Designing a minibinder for the acetolactate synthase small subunit

The surface in question lies on the small subunit of acetolactate synthase from a Chloroflexia bacterium. It takes in a helix, the loop leading into it and several β-strands. Structures and binding outcomes here are all computed, and none is measured.

Target: MQRSHTLVVLVEDQPGVLNRVVSLMRRRHFNIDSITVGHSEQPGLSRMTLIVTGEDNEVEQAGKQLYKLLEVVKVTDIPAEEAITRELVIVKVAAKGPQRSEVIQIAEIYSARILDATPNTLMIQATGSEDHIDSFLAMMKVFGIREMARSGKIAMSRGSMPAKQGRIDRIGDGSYAVAD

Starting binder: MEKEIRTLESKNGFVHIFLEDENGKYHLTISVNRYKGGILGHFAGFTVSGKNFKKMLEVAEKFVEEAEKIASDPEALLEAFLKAVDELLEVVRQ

Each step makes one or two substitutions in the baseline, the best design so far. The first baseline is this 94-residue minibinder, which has no reliable placement on the target.

Step 1. Is H42Q likely to make the binder stickier toward the target? His42, in the binder's fourth strand, has no defined partner. Prediction: No, likely about unchanged. With glutamine, another polar side chain, the binder still finds no settled position, and the baseline stays.

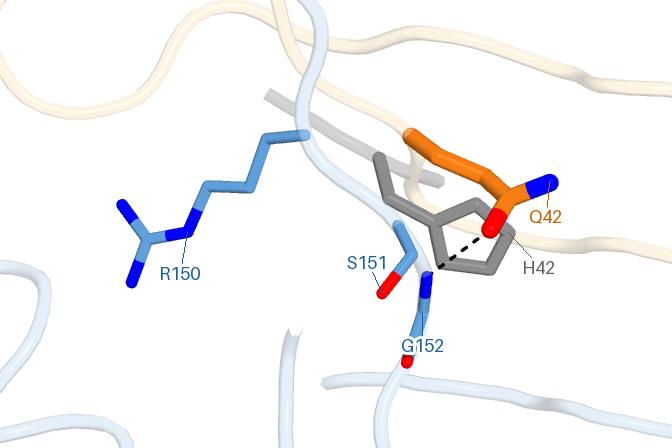
H42Q near target Arg150, Ser151 and Gly152, with the old binder laid onto the new pose, the old side chain gray, the new one orange and the target's residues blue. Here and below, any dashes link polar atoms that lie close in one sampled model; the text counts only contacts that most of the models share.

Step 2. Is there any binding benefit from D86S? Asp86 sits in the binder's second helix, with no contacts yet assigned. Prediction: None. It's a liability. Serine removes a negative charge, but neither design docks convincingly, so contacts cannot explain the decline.

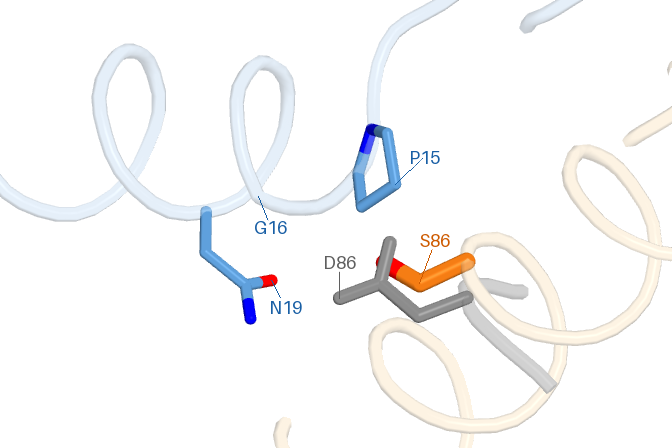
D86S with target Pro15, Gly16 and Asn19.

Step 3. Is H42L a gain-of-affinity substitution? Binder His42 still has no known partner. Prediction: No, affinity is about the same. Leucine does settle against target Arg150, Ser151 and Gly152, but modelled contacts alone need not mean tighter binding. Histidine stays.

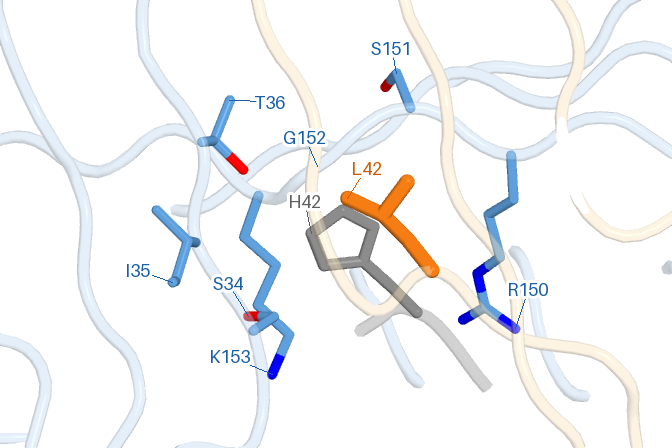
H42L with target Ser34 to Thr36 and Arg150 to Lys153.

Step 4. True or false: D86L strengthens binding to the target. Binder Asp86 again starts without established contacts. Prediction: False; binding gets weaker. The binder remains unplaced. A polar and a hydrophobic replacement have both done worse, hinting that the carboxylate is useful.

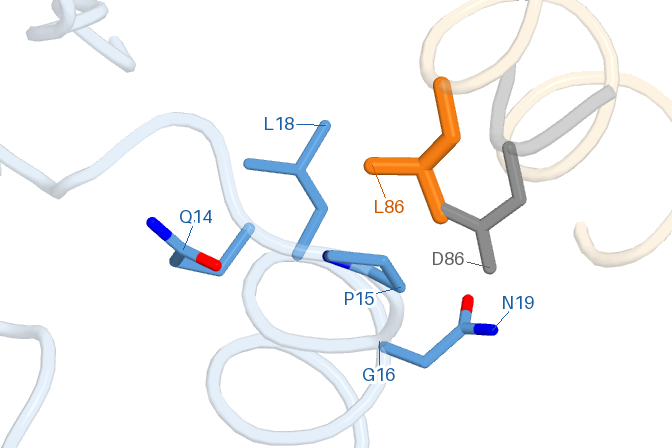
D86L with target Gln14, Pro15, Gly16, Leu18 and Asn19.

Step 5. Is the F43I, F46Q variant worth pursuing for binding? Both phenylalanines lie in the binder's fourth strand, without defined partners. Prediction: No, it binds worse. Two aromatic rings are gone and no dependable complex emerges, so the loss cannot be traced to either.

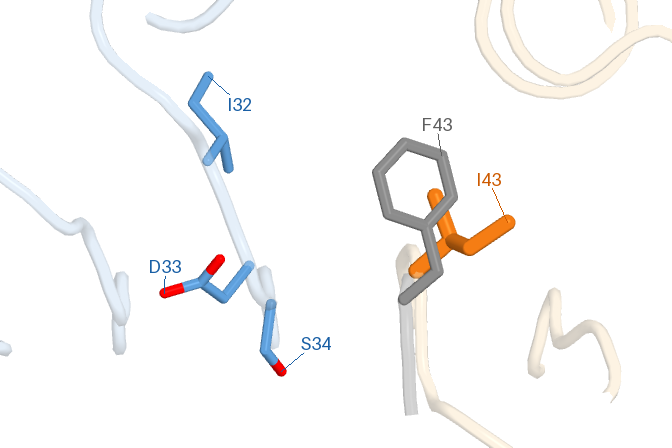
F43I with target Ile32, Asp33 and Ser34.

Step 6. Are F18M and F43S likely to make the binder stickier? Phe18, in its second strand, has no assigned contacts, and neither has its Phe43. Prediction: No, likely less sticky. With flexible methionine and small serine the placement stays uncertain, leaving no contacts to explain why.

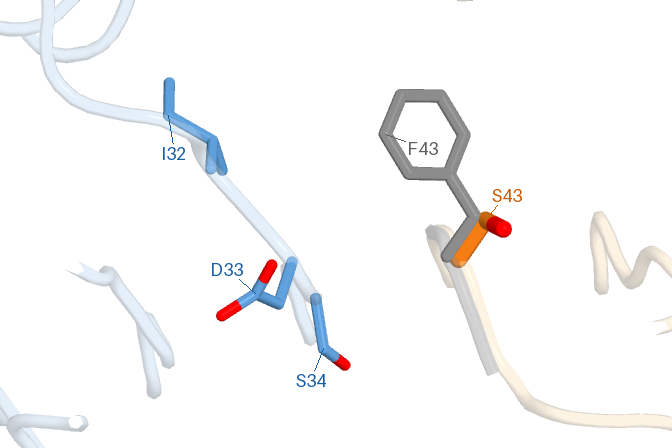
F43S with target Ile32, Asp33 and Ser34.

Step 7. Is there any binding benefit from F43L with F46L? These are the same unpartnered binder rings as in step 5. Prediction: None. The pair is a liability. Leucines preserve hydrophobic character, yet the binder still fails to settle, and the starting design remains the baseline.

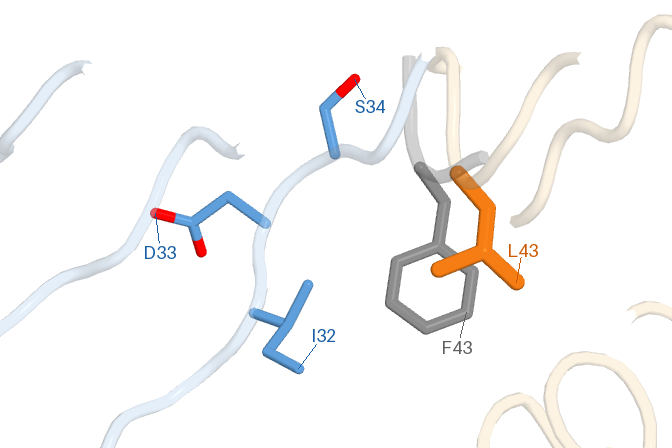
F43L with target Ile32, Asp33 and Ser34.

Step 8. Do S31I and F43T together give a gain of affinity? Ser31, in the binder's third strand, lacks a defined partner, as does its Phe43. Prediction: Yes, affinity improves greatly, and this becomes the baseline. Binder Ile31 rests against target Arg150 and Ser151. Binder Thr43 touches target Gly152 and forms backbone hydrogen bonds with target Asp33 and Ile35, as paired β-strands do. Compact, strand-favoring threonine may let the backbones meet while isoleucine adds packing, but the credit belongs to the pair.

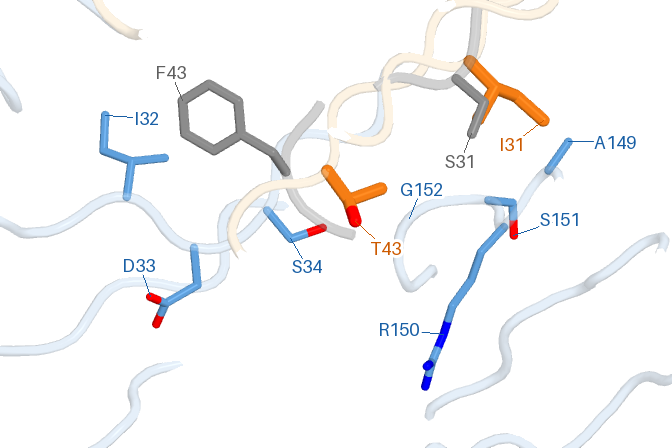
F43T and S31I with target Ile32 to Ser34 and Ala149 to Gly152.

Step 9. True or false: Y35A strengthens binding. Tyr35, in the binder's third strand, leans on target Met148. Prediction: False; binding gets weaker. Alanine makes no lasting contact, and binder His16 loses its hydrogen bond to the backbone of target Met148. The ring probably covers surface that a methyl group cannot reach, so tyrosine stays.

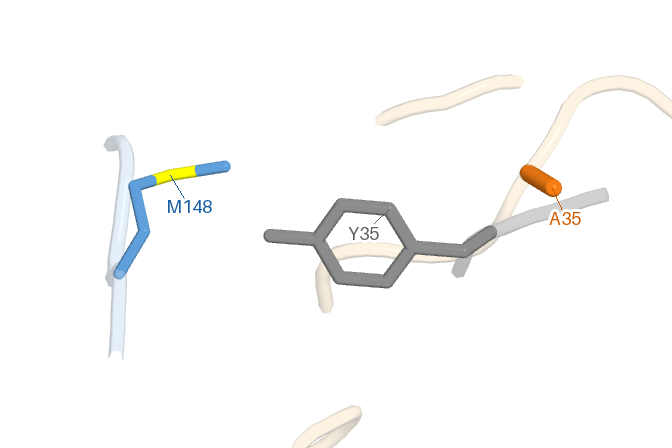
Y35A with target Met148.

Step 10. Is the L89H variant worth pursuing for binding? Leu89, in the binder's second helix, lies against target Pro15. Prediction: No, it binds far worse. Histidine only grazes target Asp13, Leu18 and Ser46, and a new contact between binder Leu78 and target Ile35 does not compensate. A polar ring seems a poor substitute for leucine beside this loop.

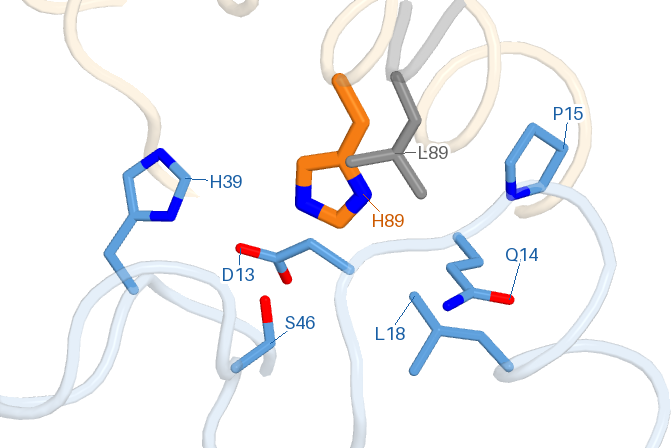
L89H with target Asp13 to Pro15, Leu18, His39 and Ser46.

Step 11. Is T43Q likely to make the binder stickier? Binder Thr43 pairs with the backbone of target Asp33 and Ile35 and touches target Gly152. Prediction: No, likely much less sticky. The binder loses its reliable placement altogether. Glutamine offers the same backbone groups, so the side chain evidently matters, perhaps because this site needs something both small and β-branched.

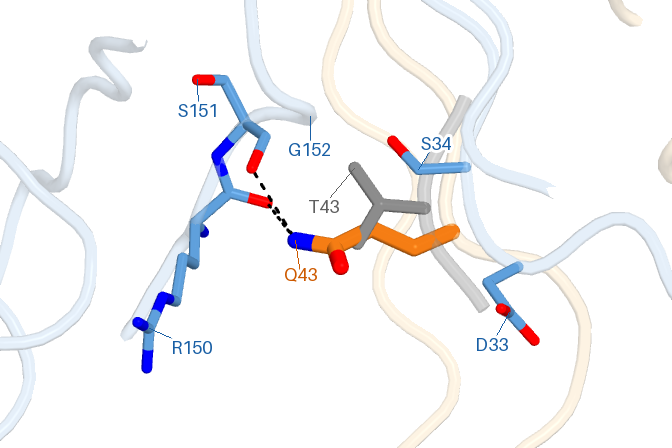
T43Q with target Asp33, Ser34 and Arg150 to Gly152.

Step 12. Is there any binding benefit from H42R with T47L? In the binder's fourth strand, His42 brushes target Ile32 and Asp33, while Thr47 bonds backbone to backbone with target Val37. Prediction: None. The pair is a serious liability. The complex is no longer well defined. Either substitution might disturb the strand pairing, and this step cannot separate them.

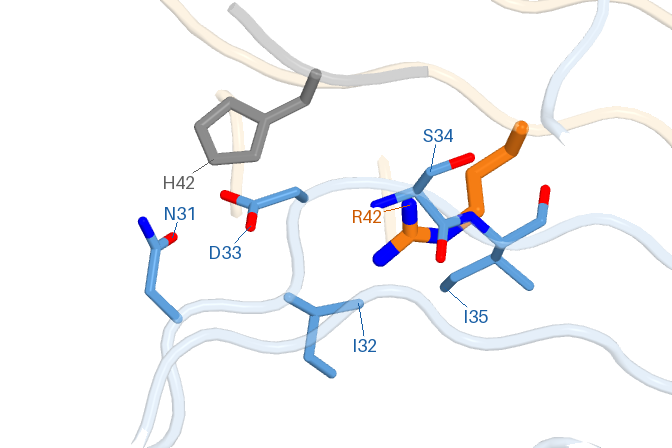
H42R with target Asn31 to Ile35, the variant laid onto the earlier design's pose.

Step 13. Do L78I and L89V give a gain of affinity? On the binder's second helix, Leu78 meets target Val22 and Arg26, and Leu89 meets target Pro15. Prediction: No, they reduce affinity sharply. Ile78 only skims target Arg26 and Ile35, although Val89 reaches target Gln14 and Pro15. Binder His16 also leaves target Glu147. Both replacements are β-branched, which may suit a helix less well than leucine does.

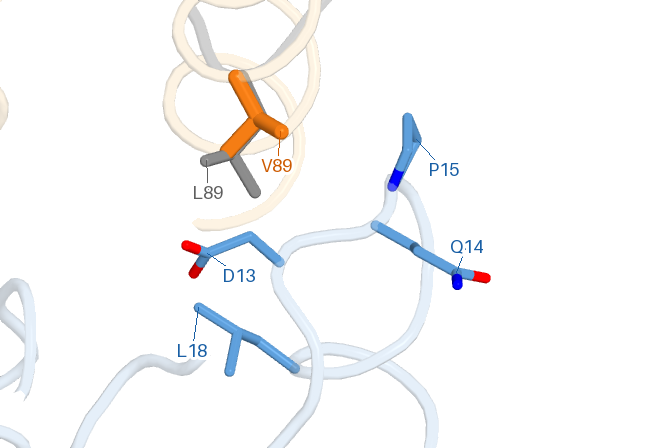
L89V with target Asp13 to Pro15 and Leu18.

Step 14. True or false: L82F strengthens binding. Leu82, in the same binder helix, sits against target Asn19 and Val22. Prediction: False; binding gets much weaker. Phenylalanine keeps those neighbors and adds target Leu18 and Ile35, but binder Leu89 comes off target Pro15. The larger ring may wedge the helix out of position, so leucine stays.

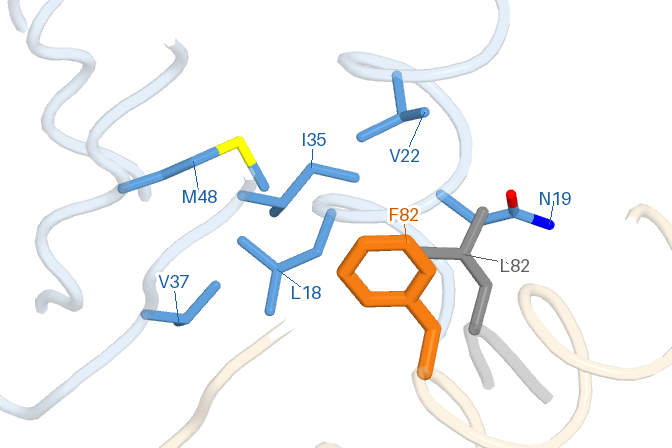
L82F with target Leu18, Asn19, Val22, Ile35, Val37 and Met48.

Step 15. Is the G45T variant worth pursuing for binding? Gly45, in the binder's fourth strand, forms backbone hydrogen bonds with target Ile35 and Val37. Prediction: Yes, it binds better and becomes the baseline. Threonine keeps those bonds, nestles against target Thr36 and hydrogen-bonds to the backbone of target Gly152. Binder Leu82 gains target Leu18, while binder His16 loses its bond to target Met148. Threonine probably steadies the strand and fills space that glycine leaves empty.

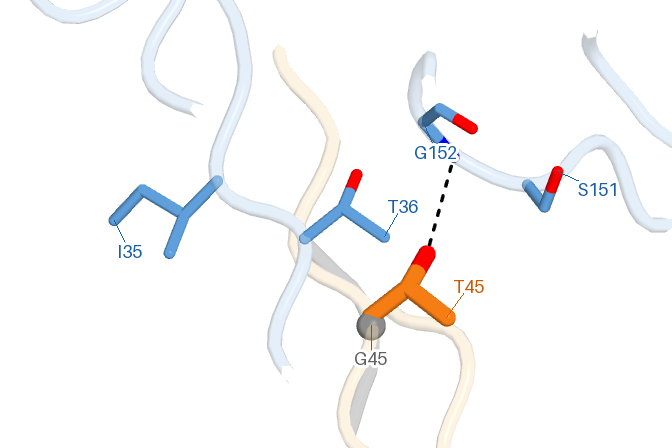
G45T with target Ile35, Thr36, Ser151 and Gly152.

Step 16. Are T47F and E90I likely to make the binder stickier? Its Thr47 pairs with the backbone of target Val37, and its Glu90, in the second helix, touches target Pro15. Prediction: Yes, likely stickier, and both enter the baseline. Phe47 keeps the pairing and covers target Thr36, while binder Ile90 retains the contact with Pro15. Binder Ile31 and Thr45 pick up packing with target Arg150 and Ser151, respectively. Added nonpolar contact, from either substitution or both, plausibly outweighs two costs: binder Leu89 leaves Pro15, and binder Lys3 nears the like charge of target Arg113.

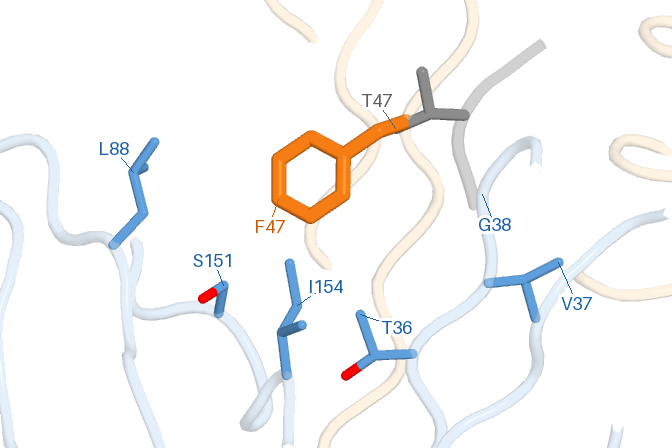
T47F with target Thr36 to Gly38, Leu88, Ser151 and Ile154.

Step 17. Is there any binding benefit from H16F with V48T? The binder's His16, in its second strand, touches target Ala149, and its Val48, in the fourth, touches target His39. Prediction: None. The pair is a serious liability. Phe16 reaches target Met148 and Ala149, but Thr48 holds no steady contact and the binder shifts. Its Gly41 and His42 form new hydrogen bonds to target Ser34 and Ile35, while its Ile31, His42 and Thr43 lose their links to target Arg150, Ile32 and Asp33, respectively. The disturbed strand pairing is a likely cause, and the baseline stays.

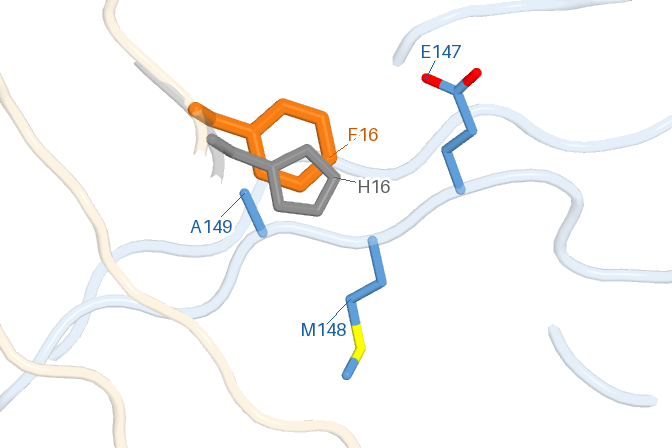
H16F with target Glu147 to Ala149.

Step 18. Do T7K and F18I give a gain of affinity? Thr7, in the binder's first strand, has no regular partner, while its Phe18 covers target Ile90 and Ala149. Prediction: No, they reduce affinity sharply. Lys7 touches target Met123 and forms a salt bridge with target Glu147, but Ile18 reaches only target Ile90, and binder Leu78 leaves target Ile35. An exposed salt bridge may not repay the lost packing, though neither substitution is tested alone.

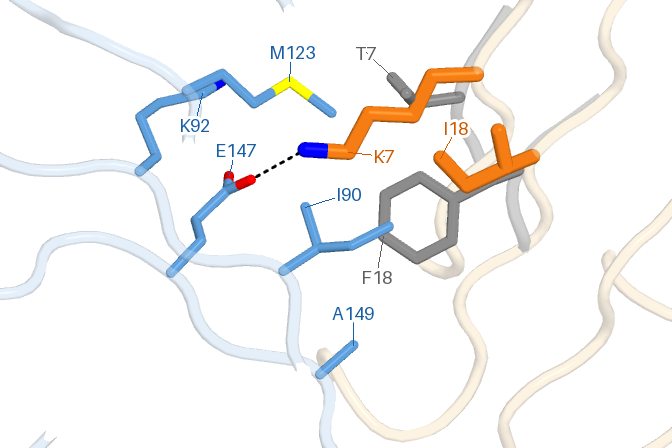
F18I and T7K with target Ile90, Lys92, Met123, Glu147 and Ala149.

The best design is that of step 16, carrying S31I, F43T, G45T, T47F and E90I. It has a confidently modelled interface and is predicted to bind far better than the start.

Final binder: MEKEIRTLESKNGFVHIFLEDENGKYHLTIIVNRYKGGILGHTATFFVSGKNFKKMLEVAEKFVEEAEKIASDPEALLEAFLKAVDELLIVVRQ

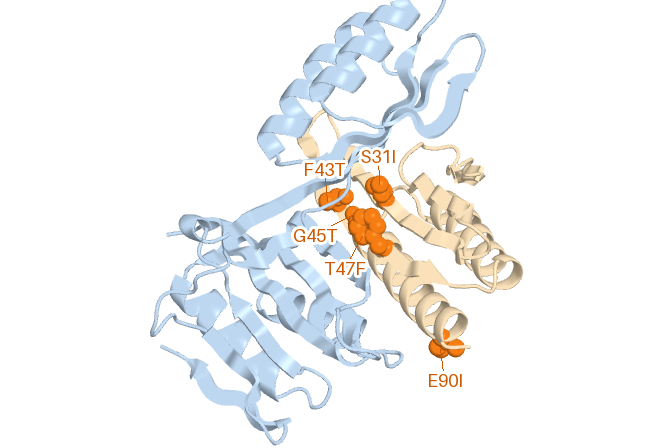
The whole final complex, with the target pale blue, the binder pale orange and the side chains that differ from the start as orange spheres.

What does this target want? The predictions favor a binder strand that pairs with the backbone of target Asp33, Ile35 and Val37. Small, β-branched threonines suit binder positions 43 and 45, while the favored design has Phe47 over target Thr36 and Val48 against target His39. Alongside, it covers the target's Met148 to Ser151 stretch with His16, Phe18 and Ile31, and keeps Tyr35 rather than alanine.

On the binder's helix, the predictions favor leucines at 78, 82 and 89, facing the target's helix and the loop before it, with Ile90 against target Pro15. Polar contacts flank this patch: binder Asp86 hydrogen-bonds to the backbone of target Gly16, and binder Glu75 forms a salt bridge with target Arg26.

The predictions argue against glutamine at binder position 43, phenylalanine at 82, histidine at 89, and serine or leucine at 86. They also caution against gaining a contact at the expense of the strand pairing or the packing around it.